# Editing a minibinder against dihydroneopterin aldolase

The target was a bacterial dihydroneopterin aldolase.

Target sequence: MKIDIEGLEFKCIIGILDFERVKKQKVIINLSFEYDFSNDKFIDYSEVVDLIKQTMKKEKFQLIEDAVLYLTELLNQTYEIKNLKLKISKPTILKDCIVSLSN

Starting binder sequence: SEEERREREIERISRRIVRLAKLKEEKEGTPEEKAIQRMIDELLRELSRVISGLPKEEKKRVYRKLMRSIIRAKGNINVVYAIARLAKKV

Predicted structure:
């Protein structure tokens, strides 16, 4: 079974600039992963969303790279999943494009 | 059986950790937080001993179930991070 969580959007502290350390910015997170549904081991996607949001808000990452790596490891340890694809976007950092980083 | 007794002990320790993770969230930033964390650390050491004889994948499942219970209960997320580090070292 594959879960796709697309367009997970919220505000958090992220970035290295002085204003970024105090002003929340919108992030957009897209992820997908595979899991074995057949053994009563379903995954509650609302739990996954809550974990991602709480982590981003608590950790206040400076580099998006660190956020991607941290969440990748955390999700793989918390859930029995495989083929986790994770992308974090800062849609407001540049006027003419969306900057995103992926695992 | 021995397996049933171990499972009951895992459940007992896990329930206590979940309760303390909730209390830690309520007391975050207060002096009590440190004492609560010490209790959690002792219970995690006890859990590690109880599961030490289990295969690697069974130990991981115990830690995963515990982390998910804390998340579901809205417990302090730093406890989840600590357990994730333990699960990685298994």
């Amino acid at each position: 079974m594959k879960i796709d969580i697309e367009g997970l959007e919220f505000k958090c502290i992220i970035g290295i600039l002085d204003f970024e350390r105090v002003k929340k910015q919108k992030v957009i997170i897209n992820l997908s992963f595979e899991y074995d549904f057949s053994n009563d081991k379903f995954i509650d996607y609302s739990e996954v969303v809550d974990l991602i949001k709480q982590t981003m808000k608590k950790e206040k990452f400076q580099l998006i790279e660190d956020a991607v790596l941290y969440l990748t490891e955390l999700l793989n340890q918390t859930y029995e999943i495989k083929n986790l694809k994770l992308k974090i976007s800062k849609p407001t950092i540049l006027k003419d494009c969306i900057v995103s980083l992926s695992n | 059986s021995e397996e049933e007794r171990r499972e009951r002990e895992i459940e007992r320790i896990s329930r206590r950790i979940v309760r303390l993770a909730k209390l830690k969230e309520e007391k975050e930033g207060t002096p009590e937080e440190k004492a609560i964390q010490r209790m959690i650390d002792e219970l995690l050491r006890e859990l590690s001993r109880v599961i030490s004889g289990l295969p690697k994948e069974e130990k991981k499942r115990v830690y995963r179930k515990l982390m998910r219970s804390i998340i579901r209960a809205k417990g302090n997320i730093n406890v989840v991070y600590a357990i994730a580090r333990l699960a990685k070292k298994v």

Every structure and every effect on binding described here was a computational prediction, and none was measured.

## Round 1: Positions 25, 68 and 71

Changing the binder's glutamate 25 to isoleucine, arginine 68 to tryptophan and isoleucine 71 to valine brought a large predicted loss in affinity. In the binder's third helix, Arg68 had formed a salt bridge with target Glu47, while Ile71 had rested against target Glu47 and Leu51. Tryptophan could not supply that charge, and valine had less reach. The variant could not be placed reliably on the target, and no edit could be blamed individually.

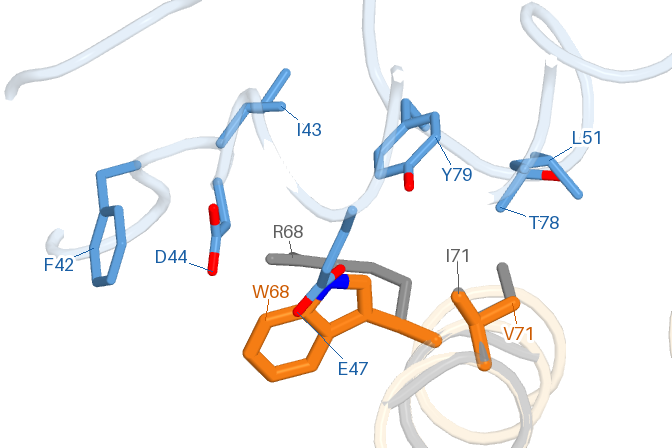
Arginine 68 to tryptophan and isoleucine 71 to valine, overlaid on the earlier pose near target Glu47, Leu51 and Tyr79, with old side chains gray, new ones orange and target residues blue. These views use one predicted model apiece and draw its polar contacts as dashes; the discussion ignores those that don't recur across predictions.

## Round 2: Positions 60, 64 and 81

Against the running best, still the starting design, a variant with lysine 60 to histidine, arginine 64 to asparagine and tyrosine 81 to valine ranked far lower for predicted binding. Arg64 had hydrogen-bonded to the backbone of target Gln77, and Tyr81, in the fourth helix, had covered target Thr55 and Leu74. Shorter side chains may have left gaps, though no dependable pose emerged to show it.

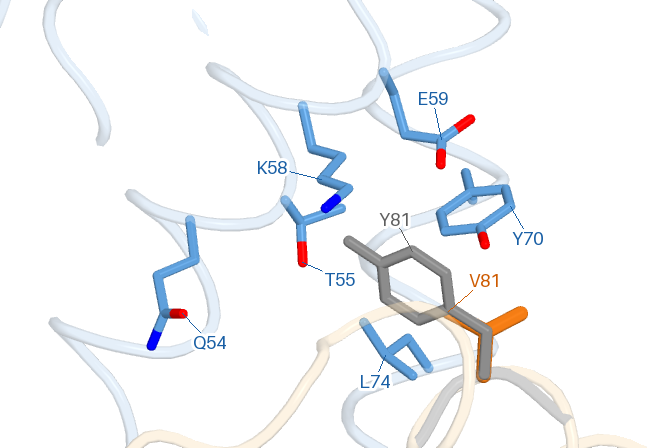
Tyrosine 81 to valine, overlaid on the earlier pose near target Thr55 and Leu74.

## Round 3: Positions 68, 77 and 88

Arginine 68 to lysine, isoleucine 77 to phenylalanine and lysine 88 to glutamate were together predicted to make the binder less potent. Binder Ile77 had sat against target Leu51, Gln54 and Lys58, and Lys88 had paired with target Glu73. Reversing that charge could have turned attraction into repulsion, but the pose was uncertain and the edits were not separated.

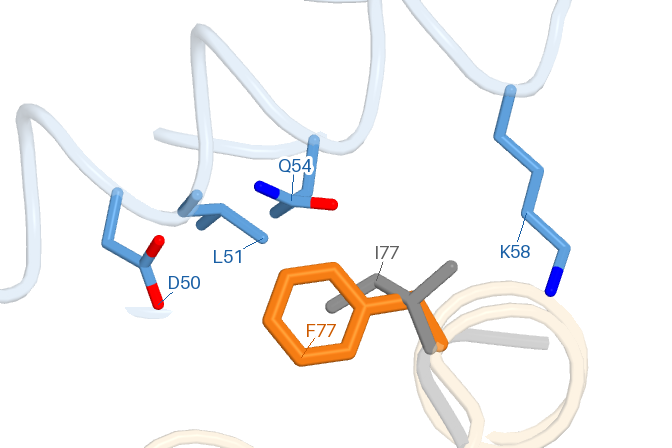
Isoleucine 77 to phenylalanine, beside target Leu51, Gln54 and Lys58.

## Round 4: Positions 68, 76 and 84

The model said that arginine 68 to methionine, asparagine 76 to phenylalanine and alanine 84 to serine greatly weakened the interface, and it found no convincing pose. Asn76 and Ala84 had only grazed the target. Methionine kept much of Arg68's length without its charge, so the lost pairing with target Glu47 was one possible cause.

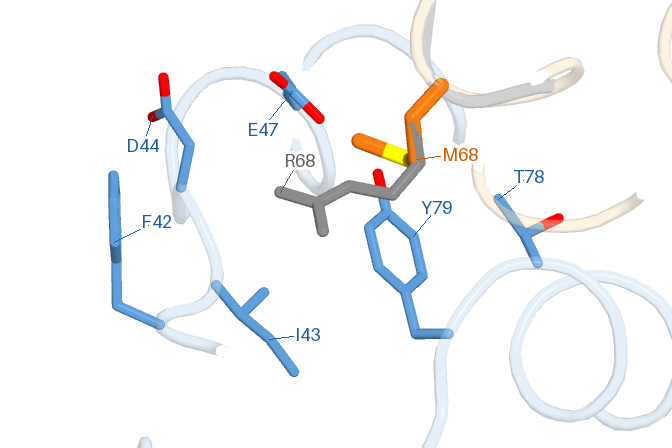
Arginine 68 to methionine, overlaid on the earlier pose near target Glu47 and Tyr79.

## Round 5: Position 22

Next came lysine 22 to arginine, which tended to leave predicted binding alone. Neither side chain made lasting contact with the target from this spot in the first helix, and the charge stayed positive. The edit was not kept.

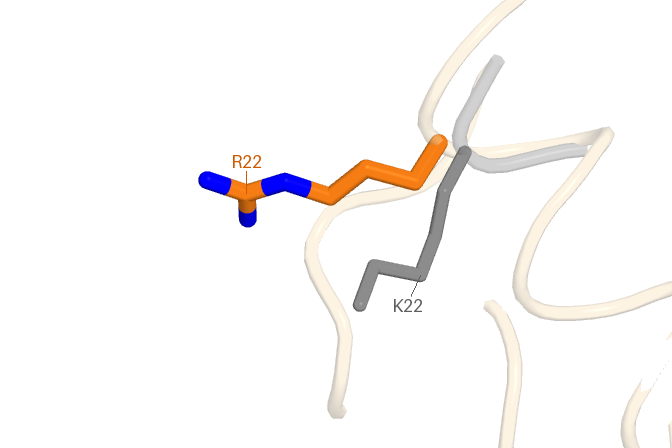
Lysine 22 to arginine, with no target residue close enough to draw.

## Round 6: Position 25

After glutamate 25 to lysine, the binder was expected to bind far more loosely, and its placement became unreliable. Glu25, in the first helix, had only brushed target Lys58, too little contact to explain so large a drop. Charge may have mattered, since lysine put a positive group near another positive group. Round 1 had also removed this negative charge.

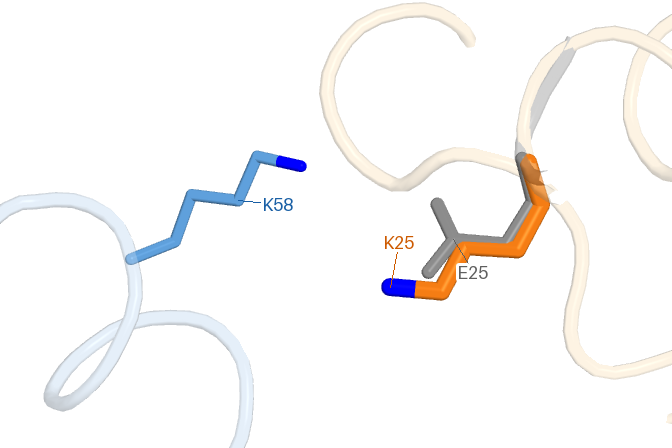
Glutamate 25 to lysine, overlaid on the earlier pose near target Lys58.

## Round 7: Positions 22, 64 and 84

Combining lysine 22 to arginine, arginine 64 to alanine and alanine 84 to phenylalanine gave a large predicted gain in affinity. Where Ala84 had only skimmed target Leu74 and Gln77, Phe84 lay against Tyr70, Glu73, Leu74 and Gln77, apparently filling unused space with a broad nonpolar ring.

Ala64 gave up arginine's hydrogen bond to the backbone of target Gln77, but binder Lys60 gained a backbone hydrogen bond with that residue, and Arg68 bonded to the backbone of target Thr78. Binder Ile77 and Tyr81 lost touch with target Leu51 and Leu74, respectively. Arg22 had been neutral alone, which pointed to the other edits without distinguishing them. All three were carried forward in the new running best.

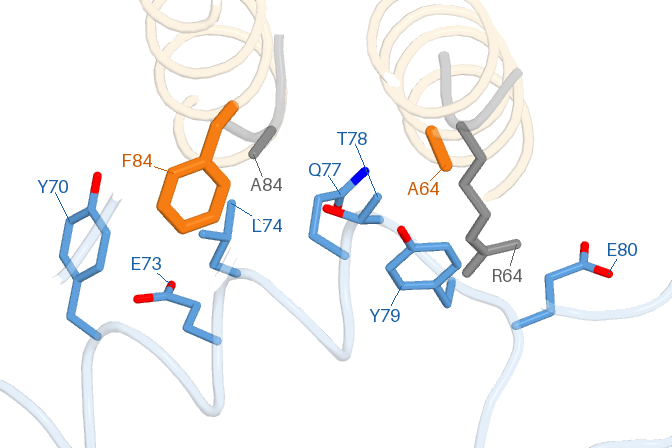
Arginine 64 to alanine and alanine 84 to phenylalanine, with target Tyr70, Glu73, Leu74, Gln77 and Thr78.

## Round 8: Position 72

Compared with the running best, arginine 72 to leucine ranked far lower for predicted binding. Arg72, in the third helix, had lain against target Glu47 and formed a salt bridge with it. Shorter, uncharged leucine hardly reached that residue. This single edit suggested that the charge pair was an important anchor.

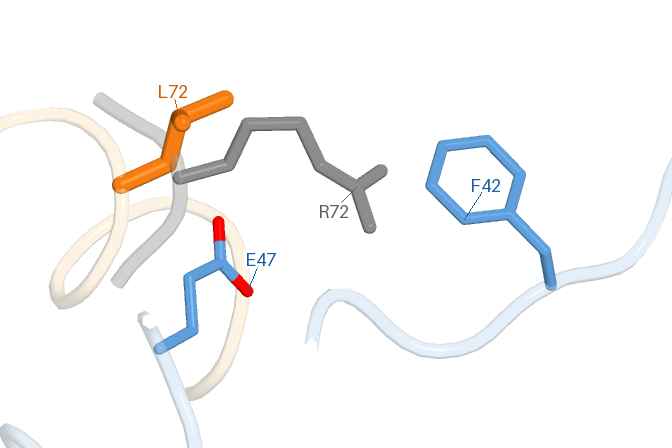
Arginine 72 to leucine, near target Phe42 and Glu47.

## Round 9: Position 81

Tyrosine 81 to phenylalanine was predicted to make the binder more potent. Tyr81 had hydrogen-bonded to target Thr55 and touched Lys58. Phe81 kept only the contact with Thr55, while binder Ala64 settled against target Thr78. Lost hydrogen bonds did not obviously explain a gain, but a partly buried hydroxyl can cost more in shed water than its bonds repay. Phe81 joined the running best.

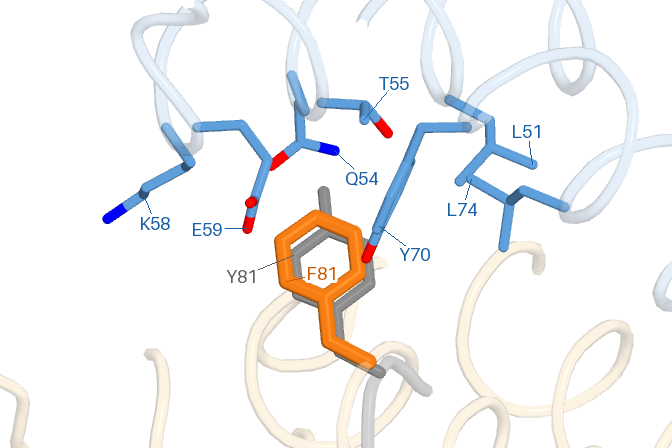
Tyrosine 81 to phenylalanine, among target Thr55, Lys58, Tyr70 and Leu74.

## Round 10: Positions 64, 72 and 84

According to the model, alanine 64 to glutamate, arginine 72 to glutamate and phenylalanine 84 to tyrosine severely weakened the interface, leaving no trustworthy pose. Glu72 replaced the partner of target Glu47 with a like charge, a plausible problem given round 8. The other edits added polar groups where Ala64 had met target Thr78 and Phe84 had met Leu74, and may also have contributed.

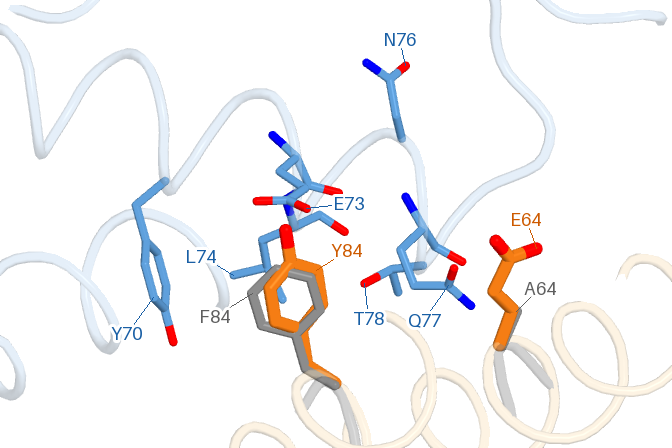
Phenylalanine 84 to tyrosine and alanine 64 to glutamate, overlaid on the earlier pose near target Tyr70, Leu74 and Thr78.

## Round 11: Positions 81, 84 and 87

The next set, phenylalanine 81 to valine, phenylalanine 84 to glycine and alanine 87 to glutamine, sharply worsened predicted binding. These fourth-helix positions had covered target Thr55, the patch around Leu74, and Gln77, respectively. Removing both rings probably stripped away much of the nonpolar contact, and glycine may have loosened the helix. The variant had no well-defined pose.

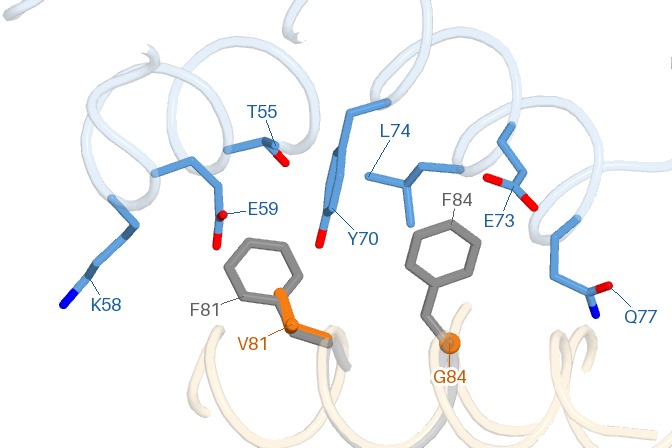
Phenylalanine 81 to valine and phenylalanine 84 to glycine, overlaid on the earlier pose near target Thr55, Tyr70 and Leu74.

## Round 12: Positions 64, 71 and 81

After alanine 64 to arginine, isoleucine 71 to phenylalanine and phenylalanine 81 to glutamine, the binder was expected to bind much more loosely. Yet each new residue found partners on the target: Arg64 bonded to the Gln77 backbone, Phe71 additionally reached Asp50 and Gln54, and Gln81 hydrogen-bonded to Thr55 and Tyr70.

Meanwhile, binder Lys60 and Arg68 lost the hydrogen bonds gained in round 7, and Met67 left target Thr78. The bulkier residues at 64 and 71 may have displaced the third helix, costing more than the new contacts offered.

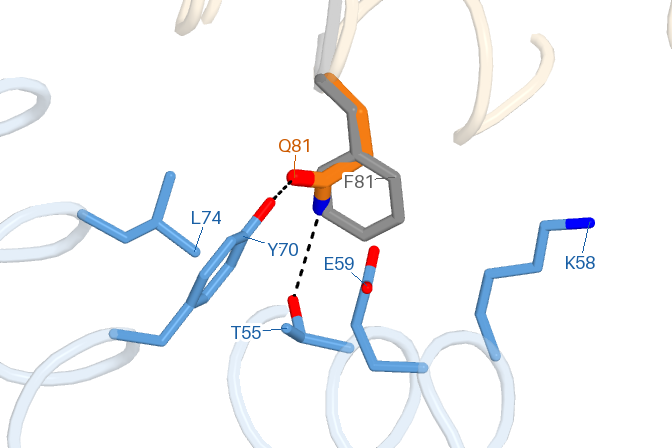
Phenylalanine 81 to glutamine, near target Thr55 and Tyr70.

## Round 13: Position 15

Arginine 15 to glutamate produced essentially no change in predicted affinity. Neither residue engaged the target consistently from this first-helix position, which probably explained why even a charge reversal was tolerated. The running best stayed as it was.

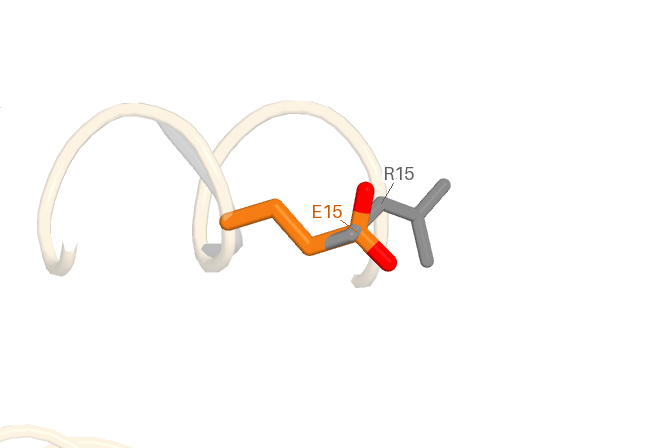
Arginine 15 to glutamate, with no target residue near enough to show.

## Round 14: Positions 67, 77 and 84

A variant with methionine 67 to tyrosine, isoleucine 77 to glutamine and phenylalanine 84 to tryptophan ranked far below the running best for predicted binding. Met67 had rested on target Gln77 and Thr78, and binder Ile77 on target Gln54 and Lys58. Larger rings at 67 and 84 may have crowded the interface, while glutamine made 77 polar. Without a credible pose, the cause remained open.

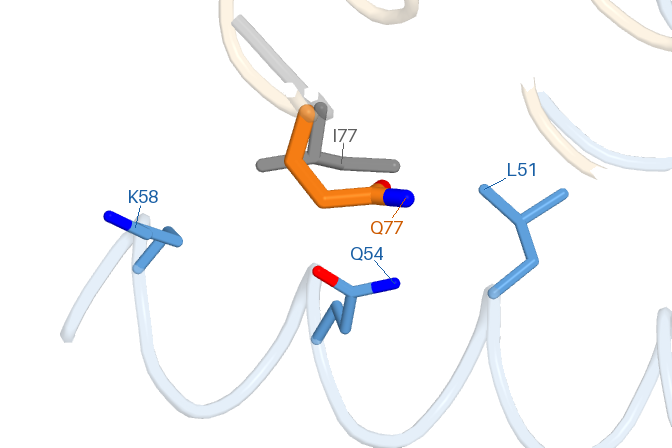
Isoleucine 77 to glutamine, overlaid on the earlier pose near target Leu51, Gln54 and Lys58.

## Round 15: Position 84

Phenylalanine 84 to leucine was predicted to leave the binder far less potent. Leucine still touched target Tyr70, Leu74 and Gln77 but missed Glu73. Elsewhere, binder Lys60 lost its hydrogen bond, Ile71 left target Glu47, and Ile77 left target Gln54. Being nonpolar was apparently not enough here, and the flat phenyl ring seemed to help seat both contacting helices.

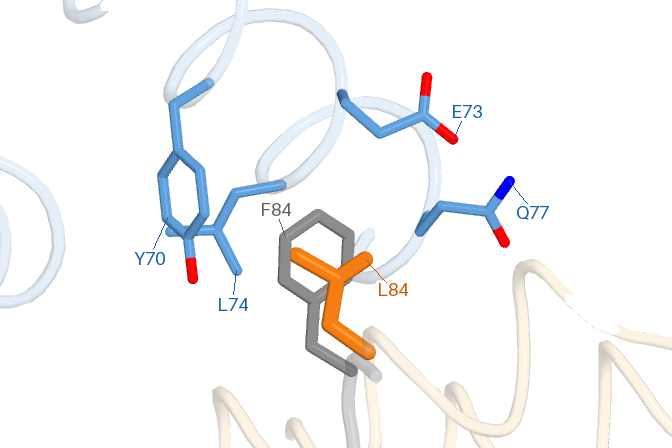
Phenylalanine 84 to leucine, with target Tyr70, Glu73, Leu74 and Gln77.

## Round 16: Positions 60, 72 and 77

In the model, lysine 60 to proline, arginine 72 to phenylalanine and isoleucine 77 to tyrosine greatly weakened the interface and left the pose unresolved. Phe72 could not form the salt bridge with target Glu47. Proline may also have distorted the helix where Lys60 had bonded to target Gln77, and tyrosine added bulk beside target Gln54 and Lys58.

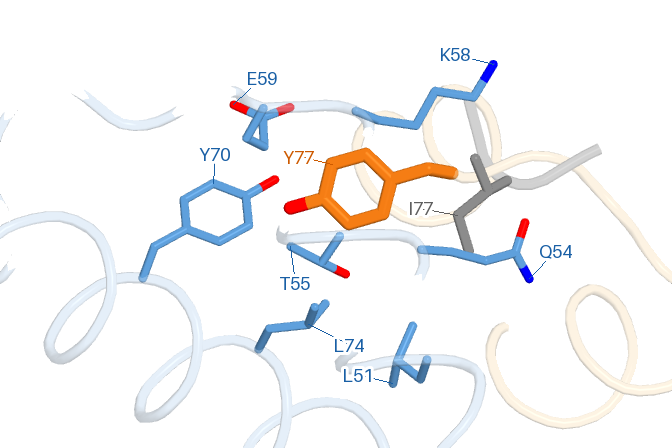
Isoleucine 77 to tyrosine, overlaid on the earlier pose near target Leu51, Gln54 and Lys58.

## Round 17: Positions 15, 78 and 85

Then came arginine 15 to glutamate, asparagine 78 to aspartate and arginine 85 to aspartate, which together improved predicted binding. None of the old residues had held on to the target. Asp78, in the fourth helix, now formed a salt bridge with target Lys58, although binder Lys88 lost its bridge to target Glu73.

Glu15 and Asp85 made no lasting contacts, and Glu15 had been neutral alone. The new bridge was the likeliest explanation, but a longer-range effect of the added negative charge could not be excluded. All three edits entered the running best.

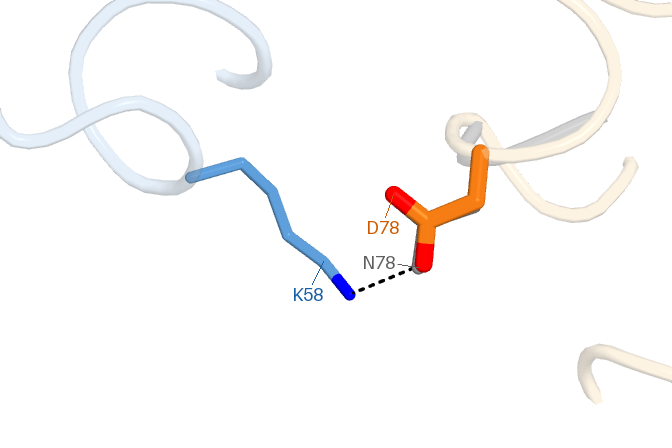
Asparagine 78 to aspartate, beside target Lys58.

## Round 18: Position 87

After alanine 87 to isoleucine, the binder was expected to bind more loosely. Both residues touched target Gln77, but with isoleucine, binder Lys60 lost its hydrogen bond to that residue and Lys88 lost contact with target Glu73. The branched side chain may have acted as a wedge, so Ala87 stayed.

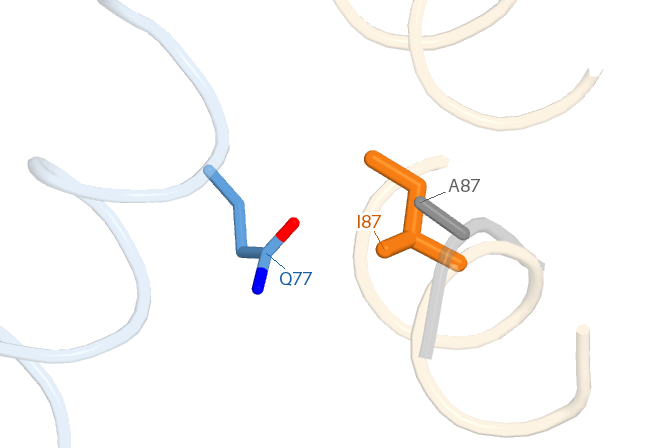
Alanine 87 to isoleucine, beside target Gln77.

## The final design

The best design overall came from round 17. It had a confidently modelled interface and far better predicted binding than the start, and its edits had introduced Glu15, Arg22, Ala64, Asp78, Phe81, Phe84 and Asp85.

Final binder sequence: SEEERREREIERISERIVRLARLKEEKEGTPEEKAIQRMIDELLRELSRVISGLPKEEKKRVYAKLMRSIIRAKGNIDVVFAIFDLAKKV

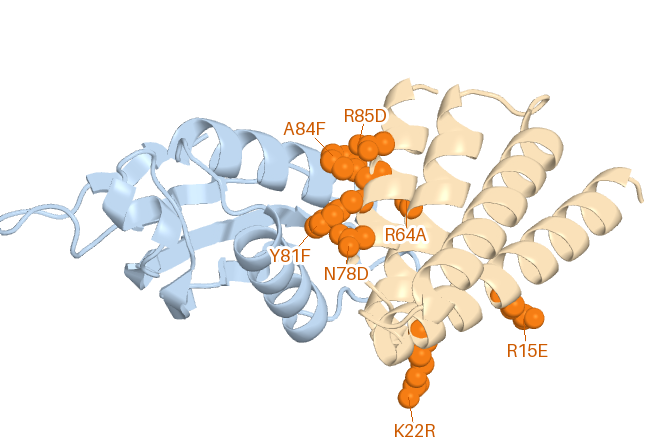
The final complex, with the target pale blue, the binder pale orange and side chains that differ from the start as orange spheres.

## What this target wants

The predictions favored two phenyl rings on the binder's fourth helix. Phe84 covered target Tyr70, Glu73, Leu74 and Gln77, where leucine was a poor substitute. Phe81 met target Thr55 and did better without a hydroxyl.

They also favored complementary charges, with binder Arg72 facing target Glu47, and binder Glu28 and Asp78 facing target Lys58. Nearby, binder position 25 fared far better as glutamate than as lysine.

Around target Gln77 and Thr78, the preferred design had small alanines at 64 and 87, alongside Met67 and hydrogen bonds from Lys60 and Arg68. Binder Ile71 and Ile77 supplied nonpolar contact along the target's Glu47 to Lys58 stretch. Of these residues, only Ala87 was tested by a single edit.

The changes to avoid, by these predictions, were removing the charge at 72, placing a positive charge at 25, giving up the ring at 84 and adding bulk at 87.